A nanobody against a Mce family protein from Gordonia amarae

How does a binder cover greasy side chains when acidic ones lie right beside them? This site on a Mce family protein from Gordonia amarae poses that problem: its helices and loops mix leucine and alanine, which favor burial, with aspartate and glutamate, which need water or a polar partner. Every structure and outcome here is a computed prediction rather than a laboratory measurement.

Target sequence: MLFTGNGDDDEAGRAQALAAATTGVTTMLTADPADAEGFADRVIGTSAGQRRDQLTAARDSLIDAARGLATPSTGNVIVAGLRSDPTDGDAEGSTAQALLVAEASDPELVGSTAQGDRITLSVRLLRTADGWRITGAVPVKAGS

Starting nanobody, 112 residues: EVQLVESGGGLVQAGGSLRLSCVASGITISKRMMAWYRQPPGNERDWVATIIGSFAMYADSVKGRFTVSRDNAKNTLYLQMNSLEPEDTATYYCWDLREKIWGQGTLVTVSS

Structure prediction before any mutation:
Amino acid sequence: MLFTGNGDDDEAGRAQALAAATTGVTTMLTADPADAEGFADRVIGTSAGQRRDQLTAARDSLIDAARGLATPSTGNVIVAGLRSDPTDGDAEGSTAQALLVAEASDPELVGSTAQGDRITLSVRLLRTADGWRITGAVPVKAGS
Amino acid sequence: EVQLVESGGGLVQAGGSLRLSCVASGITISKRMMAWYRQPPGNERDWVATIIGSFAMYADSVKGRFTVSRDNAKNTLYLQMNSLEPEDTATYYCWDLREKIWGQGTLVTVSS
């Protein structure tokens, strides 16, 4: 059996990077006060690099944020796209950037405005030995 | 009763610096997820920065120029603003995620 070449690896890298961005953004926007520790651990688990270290150190603050919610928060990614192809396909060390539009009941969980139903996030990703993970996620002003 | 009171705004020349303060009462901010927002004249309120424990995130427009921090002993959140530009002119608000409350704001005017 022969590997079909570079195109398949690039396509797998794009698909898996987008999936990781989508899962990570959904996780950041989905918090249940009854499972605040689960929220914190999932947000940490979708992250890598310095972001993961910093979120681990802030674990108590993530738990406090989720426990303070009057009702569970929800988030739904509407549109996701890469801003650039992965730098090295699906290989470890490959990086990518994505832009995601989500609906969120509590957009402040990711640093967006206190008003408005939709947020746009710029997401940076790294392919680790265990798969793609988020190394940065910040809200950006939408073009609309 | 929970209150957030912003101060430290004023008139400053472009290129200058200001430090804003947000003094909290009725809550302890040490582990809170808190944020700074700003509302330019005639515009909607924009996100500036968020702090989660010691982890801080910044809007692209202020990254590298603004730093959020807190002093737990004074129960105060700070925004250090350097290299100010006229586009930074706005009323700045501090926000506590858990209580979902705003302060009254403090006006920053950056002149050319």
């Amino acid at each position: 059996m022969l590997f079909t070449g570079n195109g398949d690896d690039d396509e797998a890298g794009r698909a898996q990077a987008l999936a990781a961005a989508t899962t990570g953004v959904t996780t950041m926007l989905t918090a249940d006060p009854a499972d605040a520790e689960g929220f914190a651990d999932r947000v940490i688990g979708t992250s890598a690099g310095q972001r993961r270290d910093q979120l681990t150190a802030a674990r108590d603050s993530l738990i406090d944020a989720a426990r303070g919610l009057a009702t569970p928060s929800t988030g739904n990614v509407i549109v996701a796209g890469l801003r650039s192809d992965p730098t090295d396909g699906d290989a470890e060390g490959s990086t990518a950037q994505a832009l995601l539009v989500a609906e969120a009941s509590d957009p402040e969980l990711v640093g967006s405005t206190a008003q408005g139903d939709r947020i746009t996030l710029s997401v940076r990703l790294l392919r680790t030995a265990d798969g793609w993970r988020i190394t940065g996620a910040v809200p950006v002003k939408a073009g609309s | 009763e929970v209150q957030l009171v912003e101060s430290g705004g004023g008139l400053v020349q472009a290129g200058g610096s200001l430090r804003l303060s947000c003094v909290a009462s009725g809550i302890t901010i040490s582990k809170r997820m808190m944020a700074w927002y700003r509302q330019p004249p005639g515009n909607e309120r924009d996100w500036v920065a968020t702090i989660i424990g010691s982890f801080a995130m910044y809007a692209d427009s202020v990254k590298g120029r603004f730093t959020v921090s807190r002093d737990n002993a004074k129960n105060t959140l700070y925004l250090q603003m350097n290299s100010l530009e006229p586009e930074d002119t706005a009323t700045y608000y501090c926000w506590d995620l858990r209580e979902k409350i705003w302060g009254q704001g403090t006006l920053v005017t950056v002149s050319s």

Numbering runs sequentially along each chain, not by an antibody scheme. Substitutions are always in the nanobody, and target residues are identified as such. Each mutant is built on and compared with the baseline, the best design so far.

Q: What does G53R+F55H+R98H do?

A: In CDR2, G53 makes a backbone hydrogen bond to target S61, and F55 rests against target Q54 and L55. In CDR3, R98 lies along target D64 and G68, forming a salt bridge with the aspartate. The mutant ranks far worse, and no reliable binding pose emerges. Crowding at 53, a more polar ring at 55 or the missing charge at 98 could each contribute.

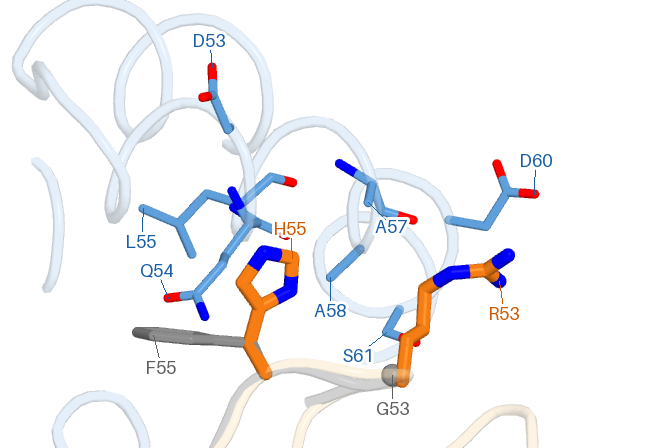
F55H and G53R are overlaid on the baseline pose near target Q54, L55 and S61, with old side chains gray, new ones orange and target residues blue. Throughout, dashed lines are the polar contacts of just the one model drawn; the text goes by what most predictions agree on, which may be fewer bonds.

Q: How does K31R+M33V+I52V fare?

A: In CDR1, K31 has a salt bridge to target D60 and a backbone hydrogen bond to target S61, while M33 covers target A65 and L109. I52 meets target S61 and L62. This combination ranks worse. R31 pairs with target D64 instead and V52 keeps the same partners, but V33 only grazes target S61 and A65. Valine may be too short to replace methionine there.

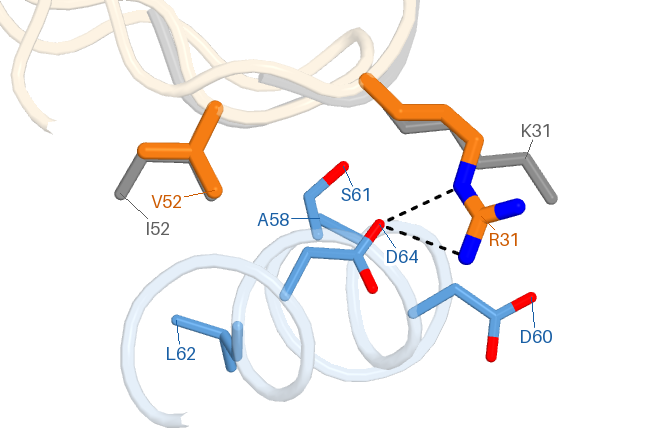
I52V and K31R are shown with target D60, S61, L62 and D64.

Q: What comes of K31L+A56I?

A: K31 holds target D60 and S61, and A56 has no lasting contact with the target. The mutant ranks better and becomes the baseline. L31 keeps the backbone hydrogen bond but gives up the salt bridge, and I56 finds no steady partner. These contacts do not explain the gain.

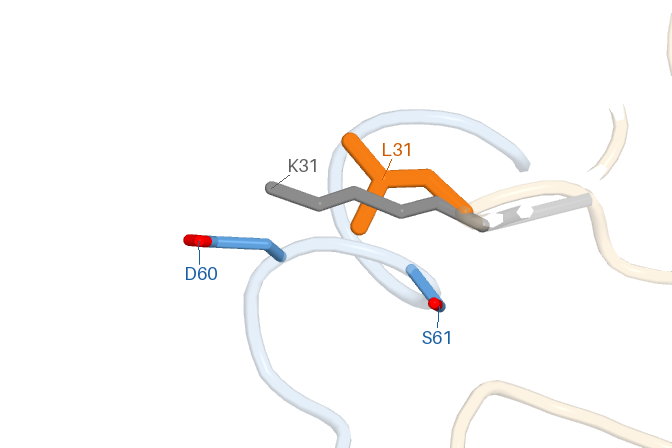
K31L is shown beside target D60 and S61.

Q: What about L31T+M57P+K100T?

A: L31 hydrogen-bonds through its backbone to target S61, M57 brushes target V110 and A137, and K100 forms a salt bridge with target D106. The result ranks far worse, with no dependable pose. Threonine cannot replace the charge at 100, and proline may distort the backbone at 57, though the effects cannot be separated.

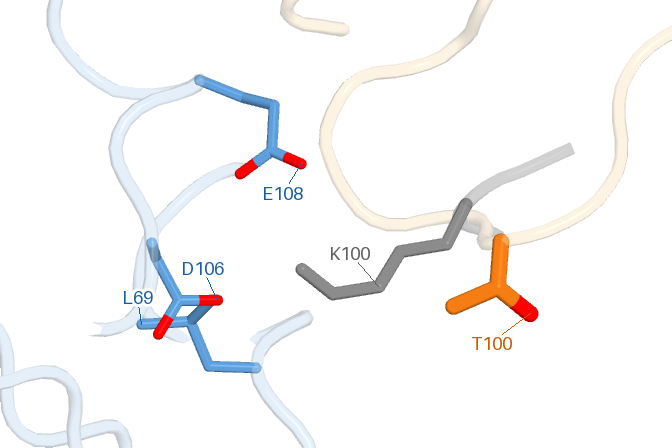
K100T is overlaid on the baseline pose near target L69, D106 and E108.

Q: Where does L97F+R98L land?

A: L97 sits against target A65, and R98 touches target G68 and pairs with target D64. The mutant ranks far worse and cannot be placed with confidence. Removing a charge while adding greasy bulk might suit this acidic neighborhood poorly, at least with the rest of this baseline unchanged.

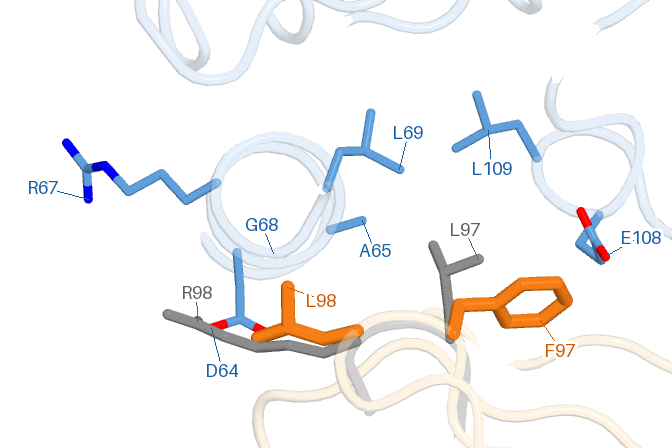
L97F and R98L are overlaid on the baseline pose near target D64, A65, G68 and L69.

Q: What happens with L31K+S54T+L97F?

A: L31 has its backbone bond to target S61, S54 skims target Q54, A57 and A58, and L97 touches target A65. This mutant ranks better, and all three substitutions enter the baseline. K31 recovers the salt bridge to target D60, although the nanobody's R32 loses its own to target D64. T54 stays peripheral. F97 spreads across target A65, L69, E108 and L109, so its ring plausibly fills this largely nonpolar patch more fully than leucine. The previous mutant also carried F97, so the ring alone guarantees nothing.

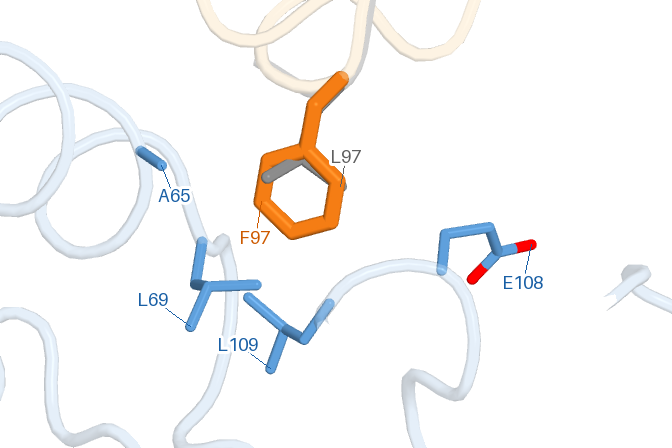
L97F is shown among target A65, L69, E108 and L109.

Q: How does M57F+F97N compare?

A: M57 lightly touches target V110, G111 and A137, while F97 covers the patch around target L69 and L109. The pair ranks far worse, leaving the pose uncertain. A small polar asparagine probably covers that patch poorly, and a rigid ring at 57 may add strain.

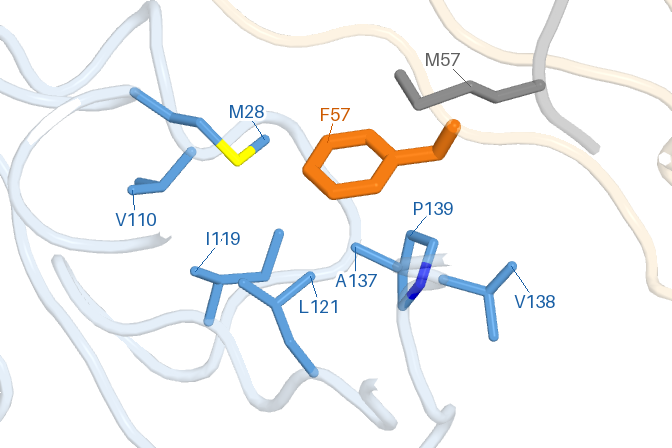
M57F is shown with target V110, A137, V138 and P139.

Q: What is the effect of I52E+F55L?

A: I52 lies against target S61 and L62, and F55 against target Q54 and L55. The ranking is far worse, and no trustworthy pose is found. Glutamate would put a negative charge against a leucine on an already acidic helix, which is likely costly. Leucine at 55 may also cover less surface than the ring.

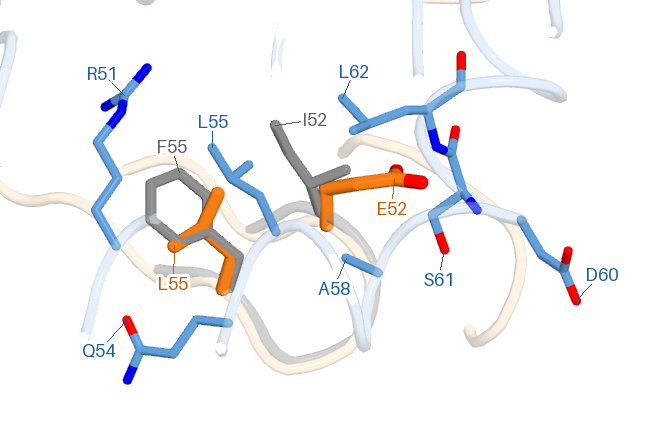
I52E and F55L are overlaid on the baseline pose near target Q54, L55, S61 and L62.

Q: And K31L+F97N+E99S?

A: K31 engages target D60 and S61, F97 spans target A65, L69, E108 and L109, and E99 has no steady partner. The mutant ranks worse. L31 keeps only the backbone bond, S99 stays clear of the target, and the nanobody's K100 loses its salt bridge to target D106. N97 hydrogen-bonds to the backbone of target A65, which seems a poor trade for the ring's broad contact.

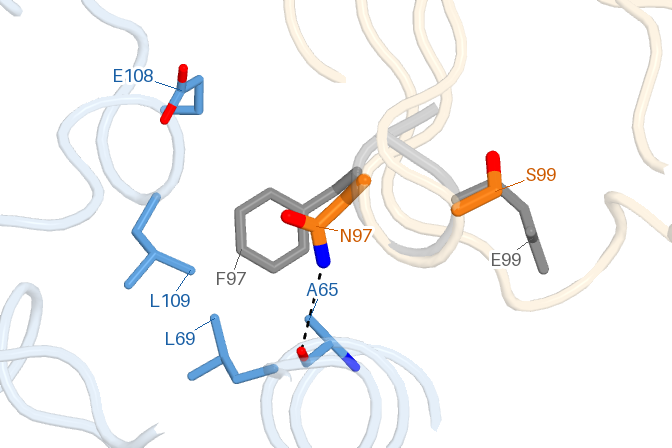
F97N and E99S are shown with target A65, L69, E108 and L109.

Q: What does T54S+I56A+F97N give?

A: T54 skims target Q54, A57 and A58, I56 has no regular contact, and F97 fills its patch beside target A65. This one ranks far worse. S54 just reaches target A57, A56 remains out of contact, and N97 only brushes target A65 and E108. Every mutant with N97 falls behind, which suggests the ring matters, although the reversions at 54 and 56 may share the blame.

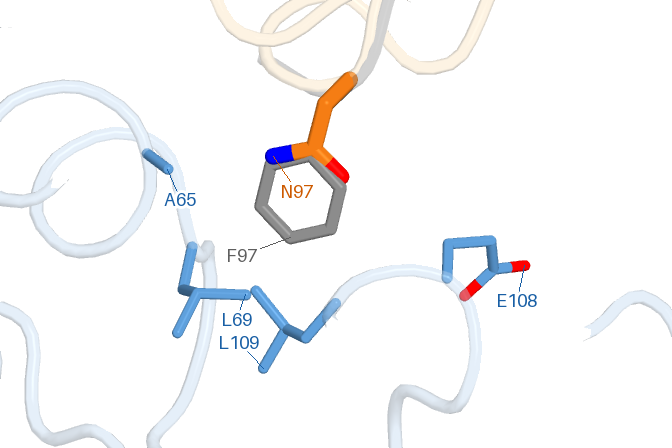
F97N is shown beside target A65, L69, E108 and L109.

Q: How does I52V+G53L turn out?

A: I52 contacts target S61 and L62, and the backbone of G53 hydrogen-bonds to that serine. The mutant ranks far worse. It adopts a different pose, with V52 against target G111 and L53 against target L62 and A65. Since V52 kept its usual partners in an earlier mutant, the likelier cause is a leucine intruding where glycine let the loop approach the helix closely.

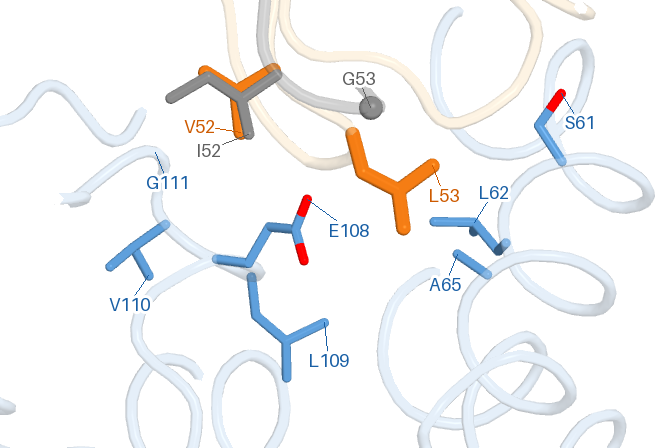
G53L and I52V are shown with the old binder laid onto the new pose, near target L62, A65 and G111.

Q: What follows from S30D+K31R+R98L?

A: S30 has no steady contact, K31 engages target D60 and S61, and R98 pairs with target D64 while touching target G68. The mutant ranks better and is carried forward whole. D30 has no steady partner either. R31 keeps the backbone bond to target S61 and bridges to target D64, while L98 settles against target A65, G68 and L69. The nanobody's G53 loses its hydrogen bond to target S61.

R31 may take over the pairing with the aspartate, freeing position 98 for nonpolar contact. K31R and R98L each appeared earlier, apart, in mutants that ranked lower, so any benefit seems to depend on context.

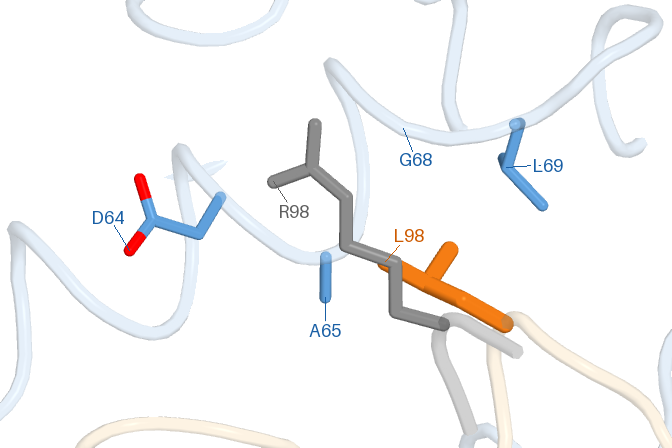
R98L is shown with target D64, A65, G68 and L69.

Q: What does T50Y+F55I+W95R change?

A: T50 grazes target G111, F55 rests on target Q54 and L55, and W95 lies against target E108. It ranks far worse, without a credible pose. Arginine might seem a natural partner for glutamate, but it lacks tryptophan's broad flat face. Tyrosine may also crowd position 50, and another aromatic ring is lost at 55.

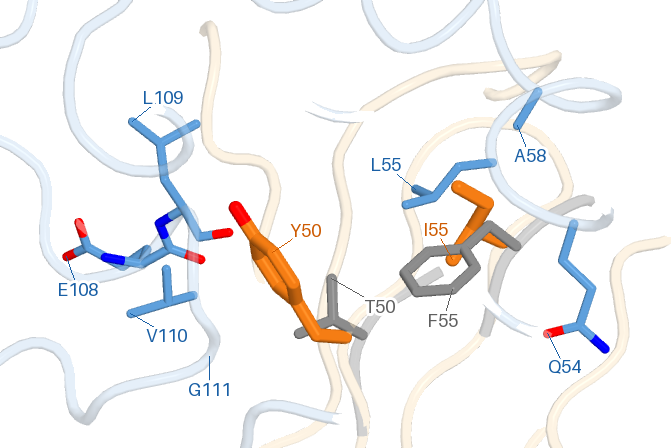
F55I and T50Y are overlaid on the baseline pose near target Q54, L55 and G111.

Q: How does I52M+G53L+L98M do?

A: I52 meets target S61 and L62, G53 lightly touches the serine, and L98 covers target A65, G68 and L69. The outcome is a far worse ranking and an unresolved pose. Both methionines preserve nonpolar character, so suspicion falls again on bulk at 53, though it is never tested alone.

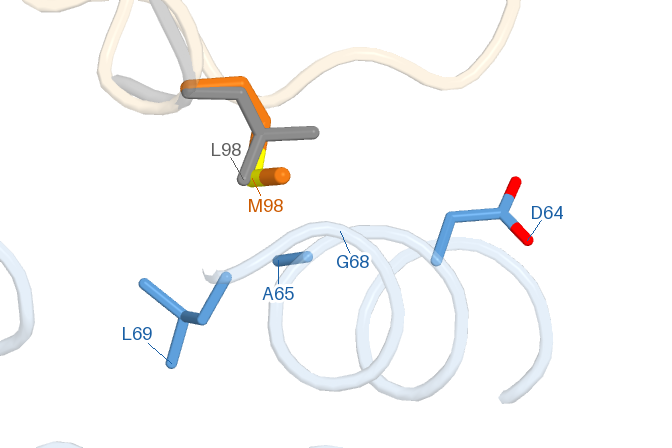
L98M is overlaid on the baseline pose near target D64, A65, G68 and L69.

Q: What results from R31N+L98K+K100N?

A: R31 engages target S61 and D64, L98 lies by target A65, G68 and L69, and K100 pairs with target D106. The mutant ranks far worse, and its placement is unreliable. Neutral asparagines cannot keep the salt bridges, and lysine at 98 apparently does not make up for them.

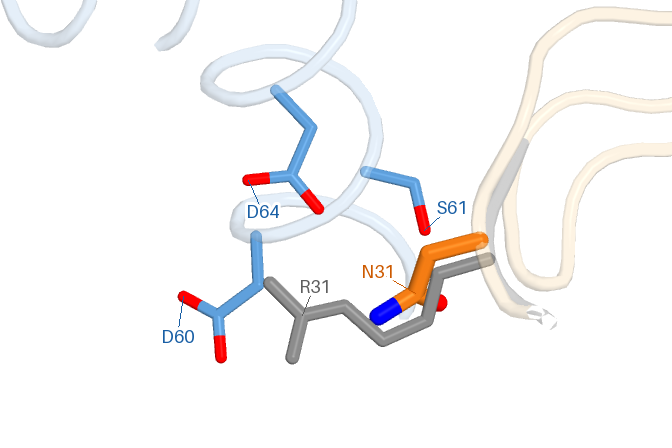
R31N is overlaid on the baseline pose near target D60, S61 and D64.

Q: Which design is best overall?

A: The start with S30D+K31R+S54T+A56I+L97F+R98L. It ranks far better than the starting nanobody, and its interface is predicted with confidence.

Final sequence: EVQLVESGGGLVQAGGSLRLSCVASGITIDRRMMAWYRQPPGNERDWVATIIGTFIMYADSVKGRFTVSRDNAKNTLYLQMNSLEPEDTATYYCWDFLEKIWGQGTLVTVSS

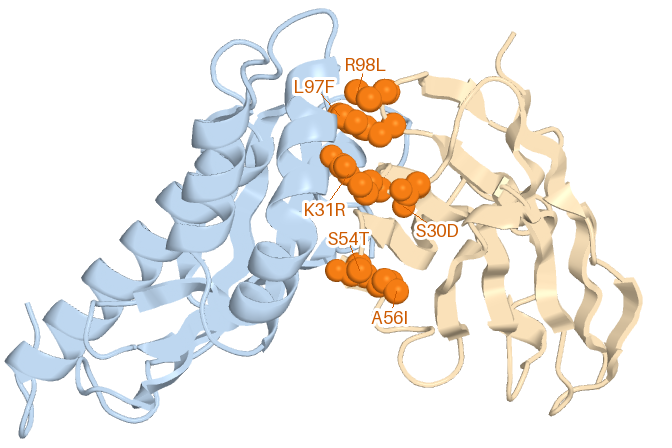
The final complex shows the target in pale blue, the nanobody in pale orange and the side chains that differ from the start as orange spheres.

Q: What does this target want from a binder?

A: The predictions favor a nonpolar center flanked by positive charges. F97 and L98 cover the patch around target A65 and L69, helped by M33 against target A65 and L109 and W95 against target E108. R31 pairs with target D64, and K100 with target D106. With lysine or leucine at 31, designs can also advance, but there position 98 is still arginine.

In CDR2, the favored arrangement is a nonpolar I52 at target L62, a glycine at 53, an aromatic F55 at target L55, and M57 at target V110. The framework contributes too, though it is untested at these positions: Y37 hydrogen-bonds to the backbone of target S112, D46 pairs with target K141, and W47 rests on target G111, V138 and P139.

The predictions argue against bulk at 53, an acid at 52, a short side chain at 33, a small polar one at 97, and giving up F55 or K100. Because every mutant combines substitutions, these preferences are inferences, and the favored residues are best kept together.